# Reading an antibody interface on a viral helix-turn-helix protein

The target is a DNA-binding protein with a helix-turn-helix domain, found in a viral metagenome. The sequence used here may be just one domain of it.

Target sequence: MDGLRLLEKTAVPRILVLLLNGKLSRRDFKINVQGGYKTTRKALSVLLEAGLISETQESRHPYRLWTELTPKGYSVARLLDILDVEIRRVIVE

The starting binder was an antibody Fv: VH: QVQLVQSGAEVKKPGSSVKVSCKASGGTFINFGISWVRQAPGQGLEWMGGIIIILGRTNYAQKFQGRVTITADESTSTAYMELSSLRSEDTAVYYCARAELYNLGKSFWGQGTLVTVSS VL: DIQMTQSPSSLSASVGDRVTITCRASQSISRLLNWYQQKPGKAPKLLIYASKWLESGVPSRFSGSGSGTDFTLTISSLQPEDFATYYCQQDKSLLYTFGQGTKVEIK

Co-folded model of the target and the binder:
């Protein structure tokens, strides 16, 4: 898959950077990611297929589905975060 | 496989400067963040500063701001750390370390360079 | 700057013991914490990155946990080669900082 094409998909870069803070439930994505359920679900599916995130479901009620970065996803997300910081610095200057 | 080879030990007088080199081989040099970390005898690790080579962005610990300059030469795949206005408390082993920006979980350290500051 | 505080500063343990070292950040660093091992006369060696992931070649007796401000390195069954000094290091900020170190000595 073309790396830039992956990053152009709605919410994908934002979700990756958000997951640097730790695993997130589907509710956490709903609160923190614009674009609604369909956009979030599609982005998570793409990231899962790319091997950049993994999912773990709780075995007891409320059976929450947790999403977290894989080691490869962590590498990509850290680079995006560093780039975001640099872009903001350049814009201010 | 990445290797970081540092310049040899130096003996310096107070008030002078030292410039330690760190030559990288293996991997793509511009994909690296290079950090400089020192360790005084019997003491812990102290981060001094680093450079994100592809961006040309340097960051320095506040303690060393104004005394340390970190540079990189892409043509020779070599990073440099220069510390000025040396004092006896700057006697330490100076390490360069590479954090791969694209492959986290890999960390490579140079062999260390002893800098001794004495009269 | 983000301050990193390790506990304890040193400990004595026997081969086979379970050893736990803690590290506290002065502000949240999420999971962006690394653990290093250093033996005398050698450069530090990365053991764990991102709080919990083992570096290639690191024995499974090493594990890490934590997020936010409190982090733990555990050695489940101490081996003779594990007597060393251990450092935590945050990489949330590009102004990296190390903890003061924890020396693990043979009893």
């Amino acid at each position: 898959m073309d790396g830039l094409r992956l990053l152009e998909k709605t919410a994908v870069p934002r979700i990756l950077v958000l997951l640097l803070n730790g695993k997130l439930s589907r509710r956490d994505f709903k609160i923190n990611v614009q674009g609604g359920y369909k956009t979030t679900r599609k982005a998570l599916s793409v990231l899962l297929e790319a091997g950049l995130i993994s999912e773990t479901q709780e075995s007891r009620h409320p059976y929450r589905l947790w999403t977290e970065l894989t080691p490869k996803g962590y590498s990509v997300a850290r680079l995006l975060d560093i780039l975001d910081v640099e872009i903001r610095r350049v814009i201010v200057e | 496989q990445v290797q970081l080879v540092q310049s040899g030990a130096e003996v310096k007088k107070p008030g002078s400067s030292v410039k330690v080199s760190c030559k990288a081989s293996g991997g793509t040099f511009i994909n690296f963040g290079i950090s400089w970390v020192r360790q005084a005898p019997g003491q812990g690790l102290e981060w001094m500063g680093g450079i994100i080579i592809i961006l040309g962005r340097t960051n320095y610990a506040q303690k060393f701001q104004g005394r340390v300059t970190i540079t990189a030469d892409e043509s020779t795949s070599t990073a440099y750390m220069e510390l000025s206005s040396l004092r006896s408390e700057d006697t330490a082993v100076y390490y360069c370390a590479r954090a791969e920006l694209y492959n986290l979980g890999k960390s490579f350290w140079g062999q260390g360079t002893l800098v001794t500051v004495s009269s | 700057d983000i301050q990193m505080t390790q506990s304890p500063s040193s400990l004595s343990a026997s081969v086979g013991d379970r050893v736990t070292i803690t590290c506290r950040a002065s502000q949240s660093i999420s999971r962006l914490l690394n653990w290093y091992q250093q033996k005398p006369g050698k450069a530090p060696k990365l053991l764990i990155y991102a709080s919990k992931w083992l570096e290639s070649g690191v024995p499974s007796r090493f594990s890490g946990s934590g997020s936010g401000t409190d982090f733990t390195l555990t050695i489940s069954s101490l081996q003779p080669e594990d007597f060393a000094t251990y450092y935590c290091q945050q990489d949330k900020s590009l102004l990296y900082t190390f903890g003061q170190g924890t020396k693990v000595e043979i009893k």

The site lay mostly along a target helix carrying P71, Y74, S75, R78, L79, I82, E86 and R89, with L20, N21 and E68 nearby. Numbering runs sequentially along each chain and follows no antibody scheme. Every structure and binding outcome here is a computed prediction, with no measurement behind it.

Each candidate was built on the parent sequence, meaning the best design up to that point, and compared with it.

## Contacts around the rim and along the helix

Light-chain S30G left predicted binding about the same. The CDR-L1 serine had hydrogen-bonded to target N21, whereas glycine only grazed L20 and N21. That bond was apparently dispensable.

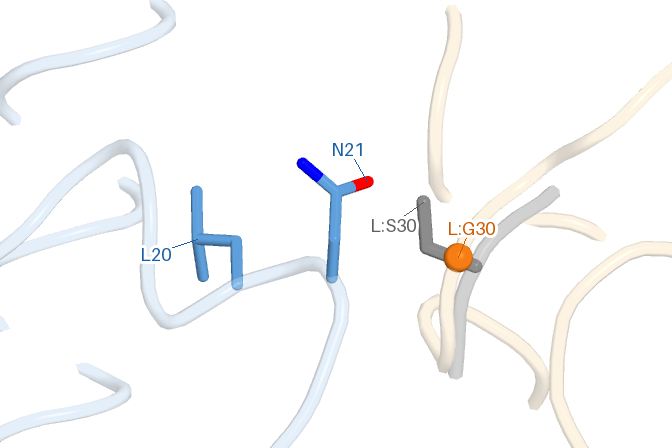
Light-chain S30G beside target L20 and N21, with the old side chain in gray, the new one in orange and target residues in blue. The close-ups each come from a single predicted structure, whose polar contacts are dashed; the description keeps to bonds found in a majority of the models.

With heavy-chain L55K, the modelled interaction got much weaker. The CDR-H2 leucine had rested against target E86, and with lysine the complex could not be placed reliably. A positive charge near glutamate looks attractive, but this position may need a nonpolar surface.

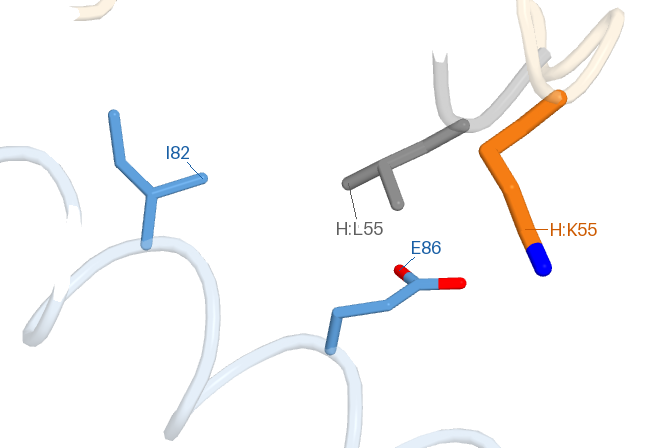
Heavy-chain L55K near target I82 and E86.

Heavy-chain L104F made little difference to predicted binding. This CDR-H3 residue kept its backbone hydrogen bond to target S75, and the ring extended its contacts from S75 and R78 to Y74 and L79, with no evident benefit.

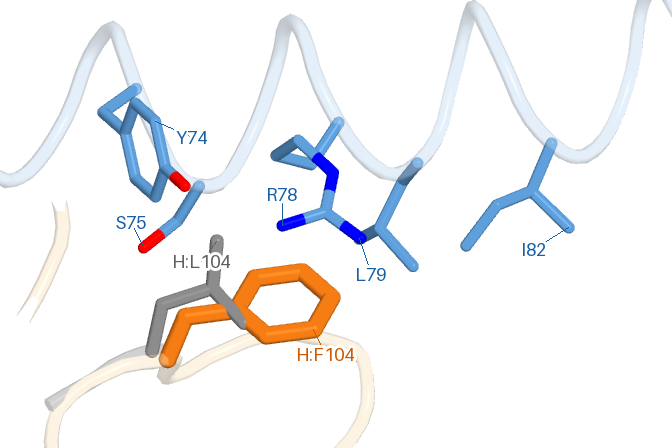
Heavy-chain L104F with target Y74, S75, R78, L79 and I82.

Light-chain Y49R was predicted to bind far worse. The framework tyrosine had only brushed target P71, and the arginine variant had no dependable pose. So light a contact does not explain the loss, though a charge may fit poorly here.

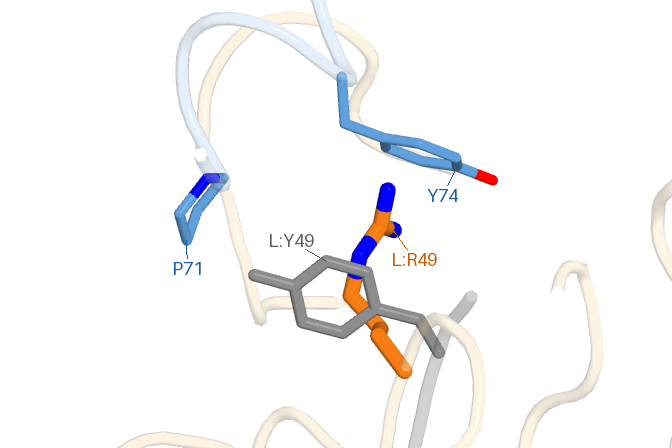
Light-chain Y49R near target P71 and Y74.

## CDR-H2 and the charged end of the helix

Heavy-chain R57E weakened the modelled interaction. Arginine had formed a salt bridge with target E86, despite lying against the like-charged R89. The glutamate variant's placement was uncertain, plausibly because attraction to E86 had become repulsion.

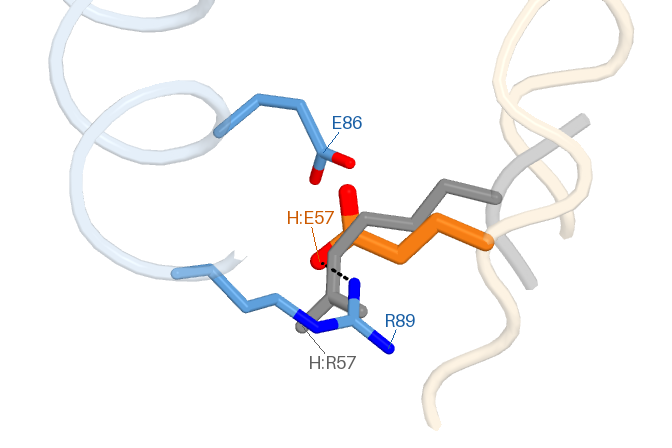
Heavy-chain R57E beside target E86 and R89.

Heavy-chain I52M/R57D with light-chain W53V was predicted to bind much worse, and gave no trustworthy pose. Heavy-chain I52 had skimmed target I82, while light-chain W53 had covered L69, T70, P71 and Y74. An acid at 57 and the loss of a broad ring were both suspects, but their effects could not be separated.

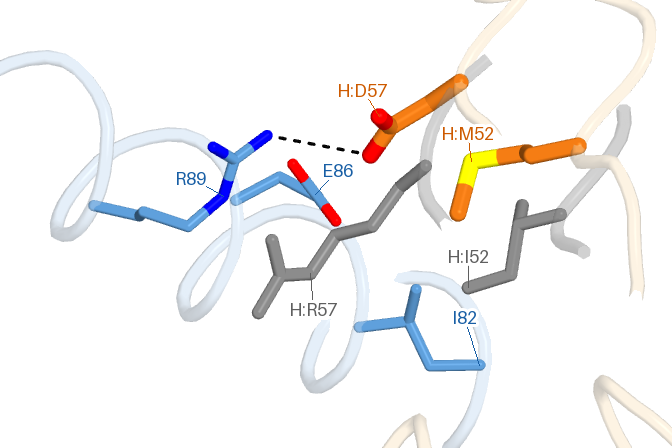
Heavy-chain I52M/R57D near target I82, E86 and R89.

## The middle of the helix

Heavy-chain Y102S with light-chain S30G/D91E made the modelled interaction much stronger, and this candidate became the parent sequence. In CDR-L3, D91 had made only a backbone hydrogen bond to target R78. The longer glutamate kept it, lay against the arginine and added a salt bridge. Heavy-chain S102 traded tyrosine's L79 contact for a backbone hydrogen bond to S75. Light-chain G30 again gave up the N21 bond, while neighboring R31 gained a backbone-to-backbone bond with target L20.

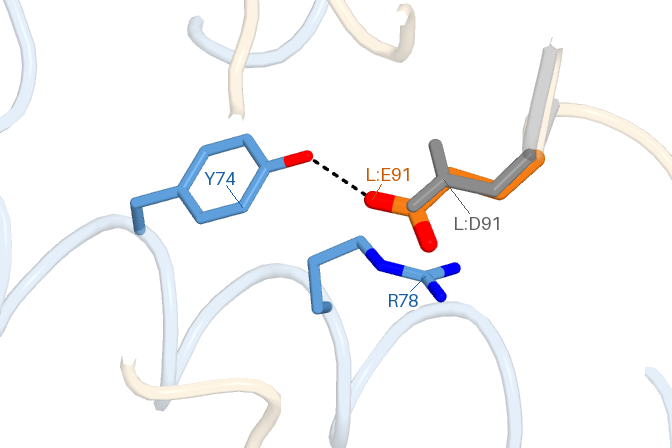
Light-chain D91E with target Y74 and R78.

The reversion heavy-chain S102Y left predicted binding essentially unchanged, and serine stayed. Tyrosine recovered the L79 contact in place of the S75 bond. Since S30G alone had also been neutral, D91E was the likeliest source of the preceding gain.

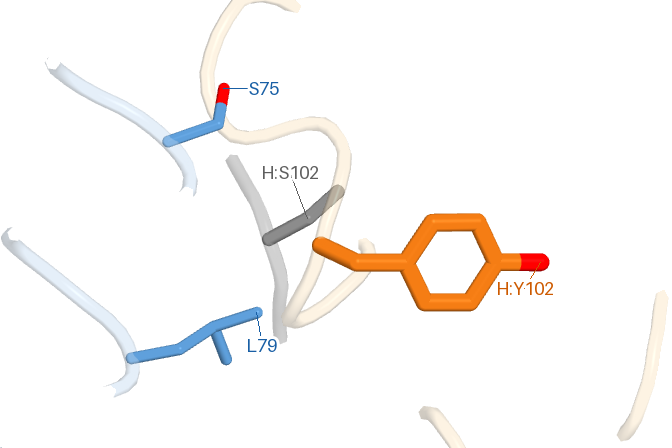
Heavy-chain S102Y beside target S75 and L79.

Heavy-chain S102G with light-chain L32F/K92R was predicted to bind worse. F32 added target L20 to leucine's contacts with Y74 and R78, and R92 formed a salt bridge with D81. However, G102 lost the S75 bond, and light-chain R31 lost its backbone bond to L20. Those losses may have outweighed the additions.

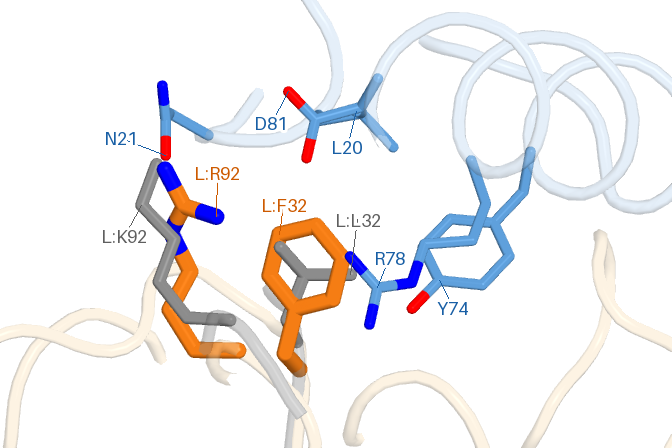
Light-chain L32F/K92R with target L20, N21, Y74, R78 and D81.

## Both ends of the site

The modelled interaction got weaker with heavy-chain L55Y/R57K/S102N. N102 preserved the S75 bond, but Y55 held no consistent target contact. K57 touched E86 without arginine's salt bridge and remained near R89. The CDR-H2 pair seemed the likelier cause, though neither substitution was tested alone.

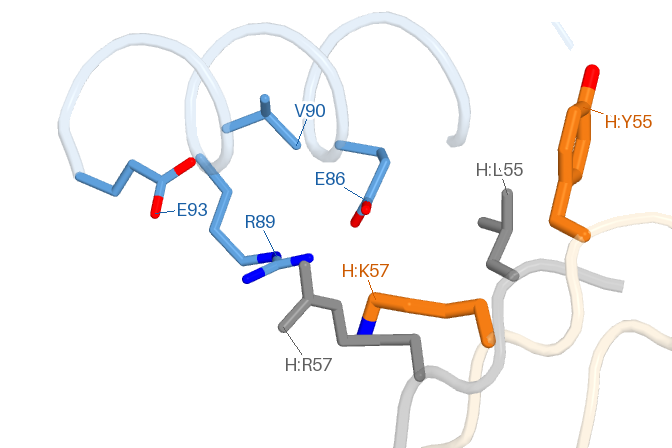
Heavy-chain L55Y/R57K near target E86, R89, V90 and E93.

Heavy-chain N103W with light-chain R31G/A50F also lowered predicted binding. W103 reached target K72 and made a backbone bond to S75, G31 kept the L20 backbone bond, and F50 touched Y74 as alanine had. Meanwhile, heavy-chain S102 lost its S75 bond and light-chain W53 lost T70 and Y74. The new rings may have displaced their neighbors.

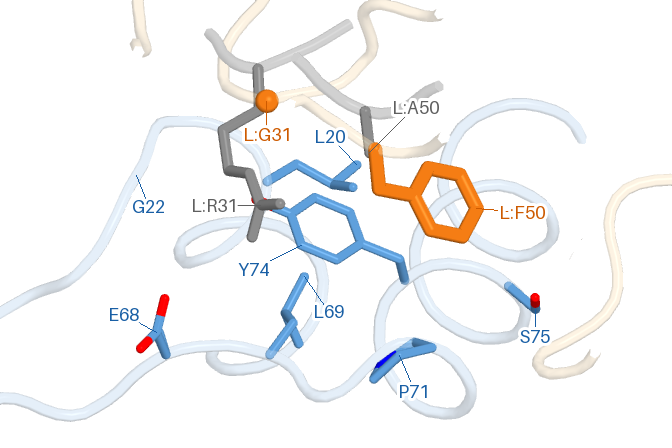
Light-chain R31G/A50F with target L20, E68, P71, Y74 and S75.

Heavy-chain L55F was predicted to bind better and was carried forward. Like leucine, phenylalanine lay against target E86. Elsewhere, heavy-chain N59 gained a hydrogen bond to R89, and light-chain L32 reached L20. A flat, nonpolar ring may sit well on glutamate's carbon chain, in a spot less suited to lysine's charge or perhaps tyrosine's hydroxyl.

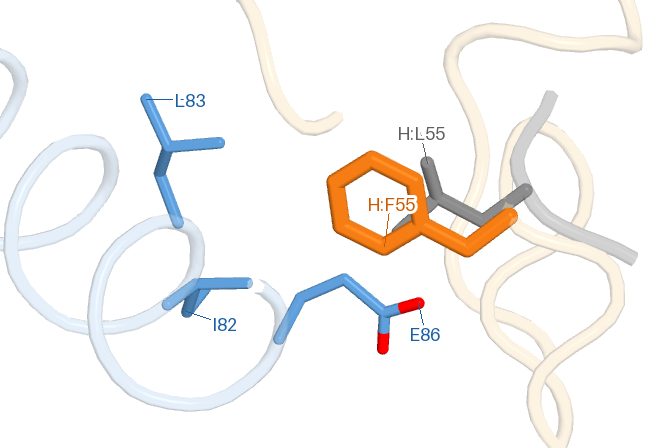
Heavy-chain L55F with target I82, L83 and E86.

## The edges of the footprint

Predicted binding held steady with heavy-chain L101Y. The CDR-H3 leucine had only grazed target L79, and tyrosine settled against I82, which was not enough to change the parent sequence.

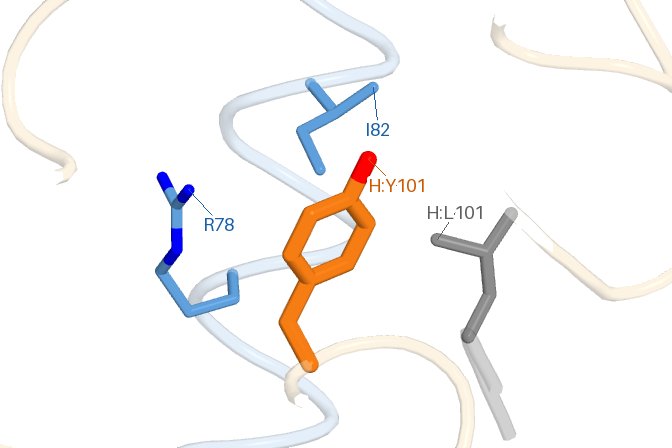
Heavy-chain L101Y near target R78 and I82, with the old binder laid onto the new pose.

Light-chain G30R left the modelled interaction about as strong as before. Arginine lay along target L20 and N21 and formed a salt bridge with D81, while light-chain L32 lost its L20 contact. Serine, glycine and arginine had thus all been tolerated here.

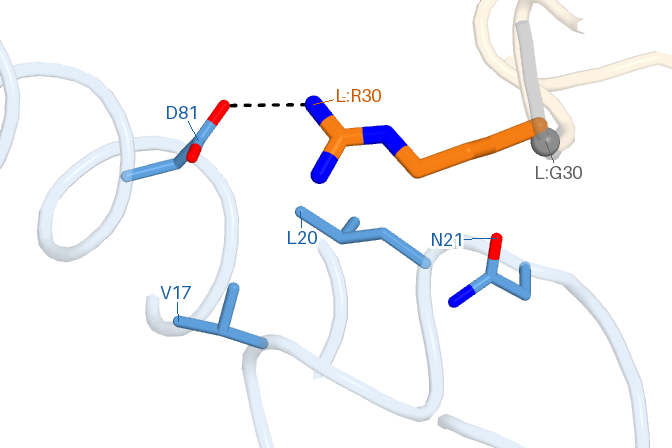
Light-chain G30R with target V17, L20, N21 and D81.

Heavy-chain N59T had no clear effect on predicted binding. Threonine dropped asparagine's hydrogen bond to target R89. The salt bridge from heavy-chain R57 to E93 and the backbone bond from light-chain E91 to R78 also disappeared, suggesting that none of these was essential.

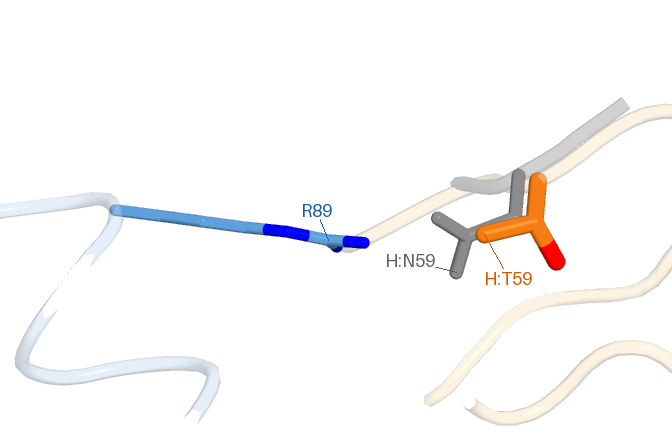
Heavy-chain N59T beside target R89.

## The light-chain loops around L20 and P71

With light-chain R31P, the candidate was predicted to bind far worse. Arginine had supplied the backbone bond to target L20 and a salt bridge to E68. Proline made neither and touched N21 and G22 instead, while several contacts elsewhere vanished. Its constrained backbone, which lacks an amide hydrogen, probably disrupted the pairing with L20.

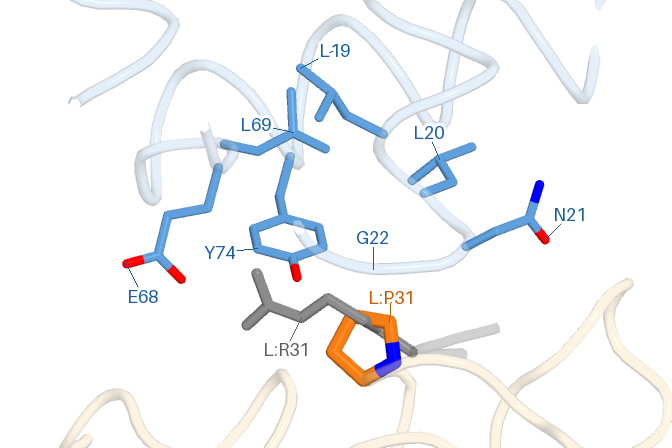
Light-chain R31P near target L20, N21, G22 and E68.

Light-chain R31I strengthened the modelled interaction and joined the parent sequence. Isoleucine also gave up the E68 salt bridge, but it kept the backbone bond and nestled against target L20 and Y74. Light-chain L32 lost L20, and W53 lost L69 and Y74. Hydrophobic contact from position 31 seemed to be worth more than the ion pair.

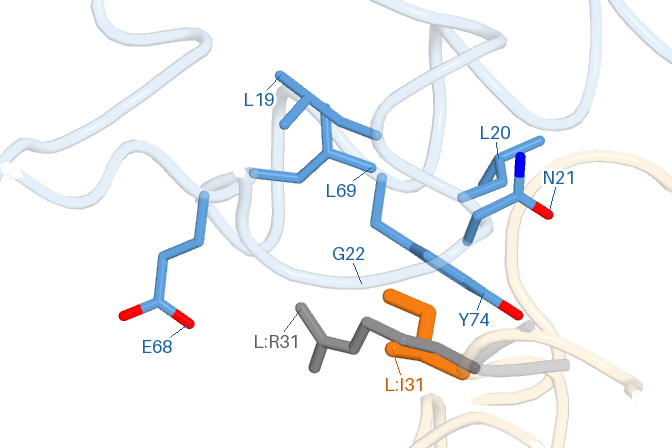
Light-chain R31I with target L20, E68 and Y74.

Light-chain W53Y was predicted to bind about equally well and was not kept. The CDR-L2 tryptophan had rested on target P71. Tyrosine did too, adding contact with T70 and a hydrogen bond to the L69 backbone, so either ring appeared adequate.

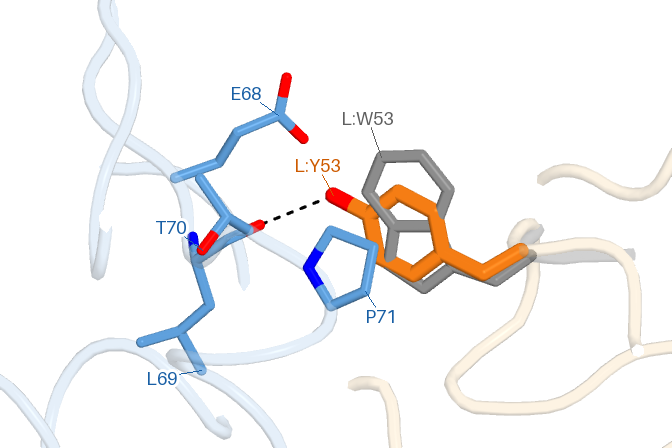
Light-chain W53Y with target E68, L69, T70 and P71.

## The assembled interface

The best design combined heavy-chain L55F/Y102S with light-chain S30G/R31I/D91E. It was predicted to bind far better than the starting antibody, with a confidently modelled interface.

Final sequence: VH: QVQLVQSGAEVKKPGSSVKVSCKASGGTFINFGISWVRQAPGQGLEWMGGIIIIFGRTNYAQKFQGRVTITADESTSTAYMELSSLRSEDTAVYYCARAELSNLGKSFWGQGTLVTVSS VL: DIQMTQSPSSLSASVGDRVTITCRASQSIGILLNWYQQKPGKAPKLLIYASKWLESGVPSRFSGSGSGTDFTLTISSLQPEDFATYYCQQEKSLLYTFGQGTKVEIK

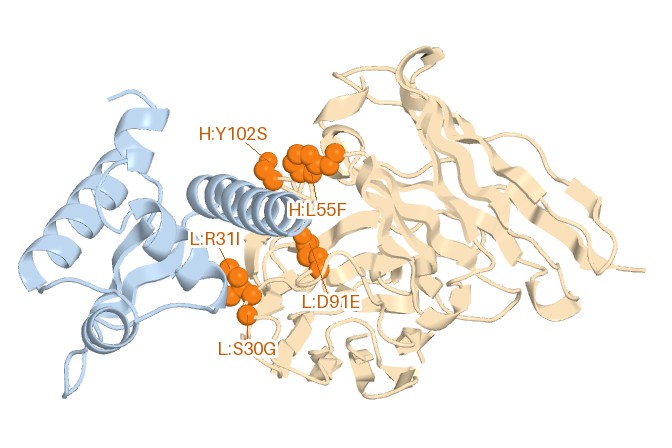
The whole final complex, with the target in pale blue, the binder in pale orange and side chains that differ from the start as orange spheres.

## What this target wants

Near the middle of the helix, the predictions favor glutamate at light-chain 91, long enough to pair with target R78. Around target L20 and Y74, they favor a hydrophobic residue such as isoleucine at light-chain 31, with its backbone free to bond to L20. Light-chain L32, Y49 and A50 completed the cover over Y74, K52 paired with E68, and an aromatic ring at 53 suited P71.

At the charged end, the predictions favor phenylalanine at heavy-chain 55 against target E86, and arginine at 57, which paired with E86 and E93. Light-chain 30 and heavy-chain 59, 101, 102 and 104 tolerated the single substitutions tried, and extra contacts there brought no predicted gain.

The models argue against lysine at heavy-chain 55, an acid at heavy-chain 57, arginine at light-chain 49 and proline at light-chain 31.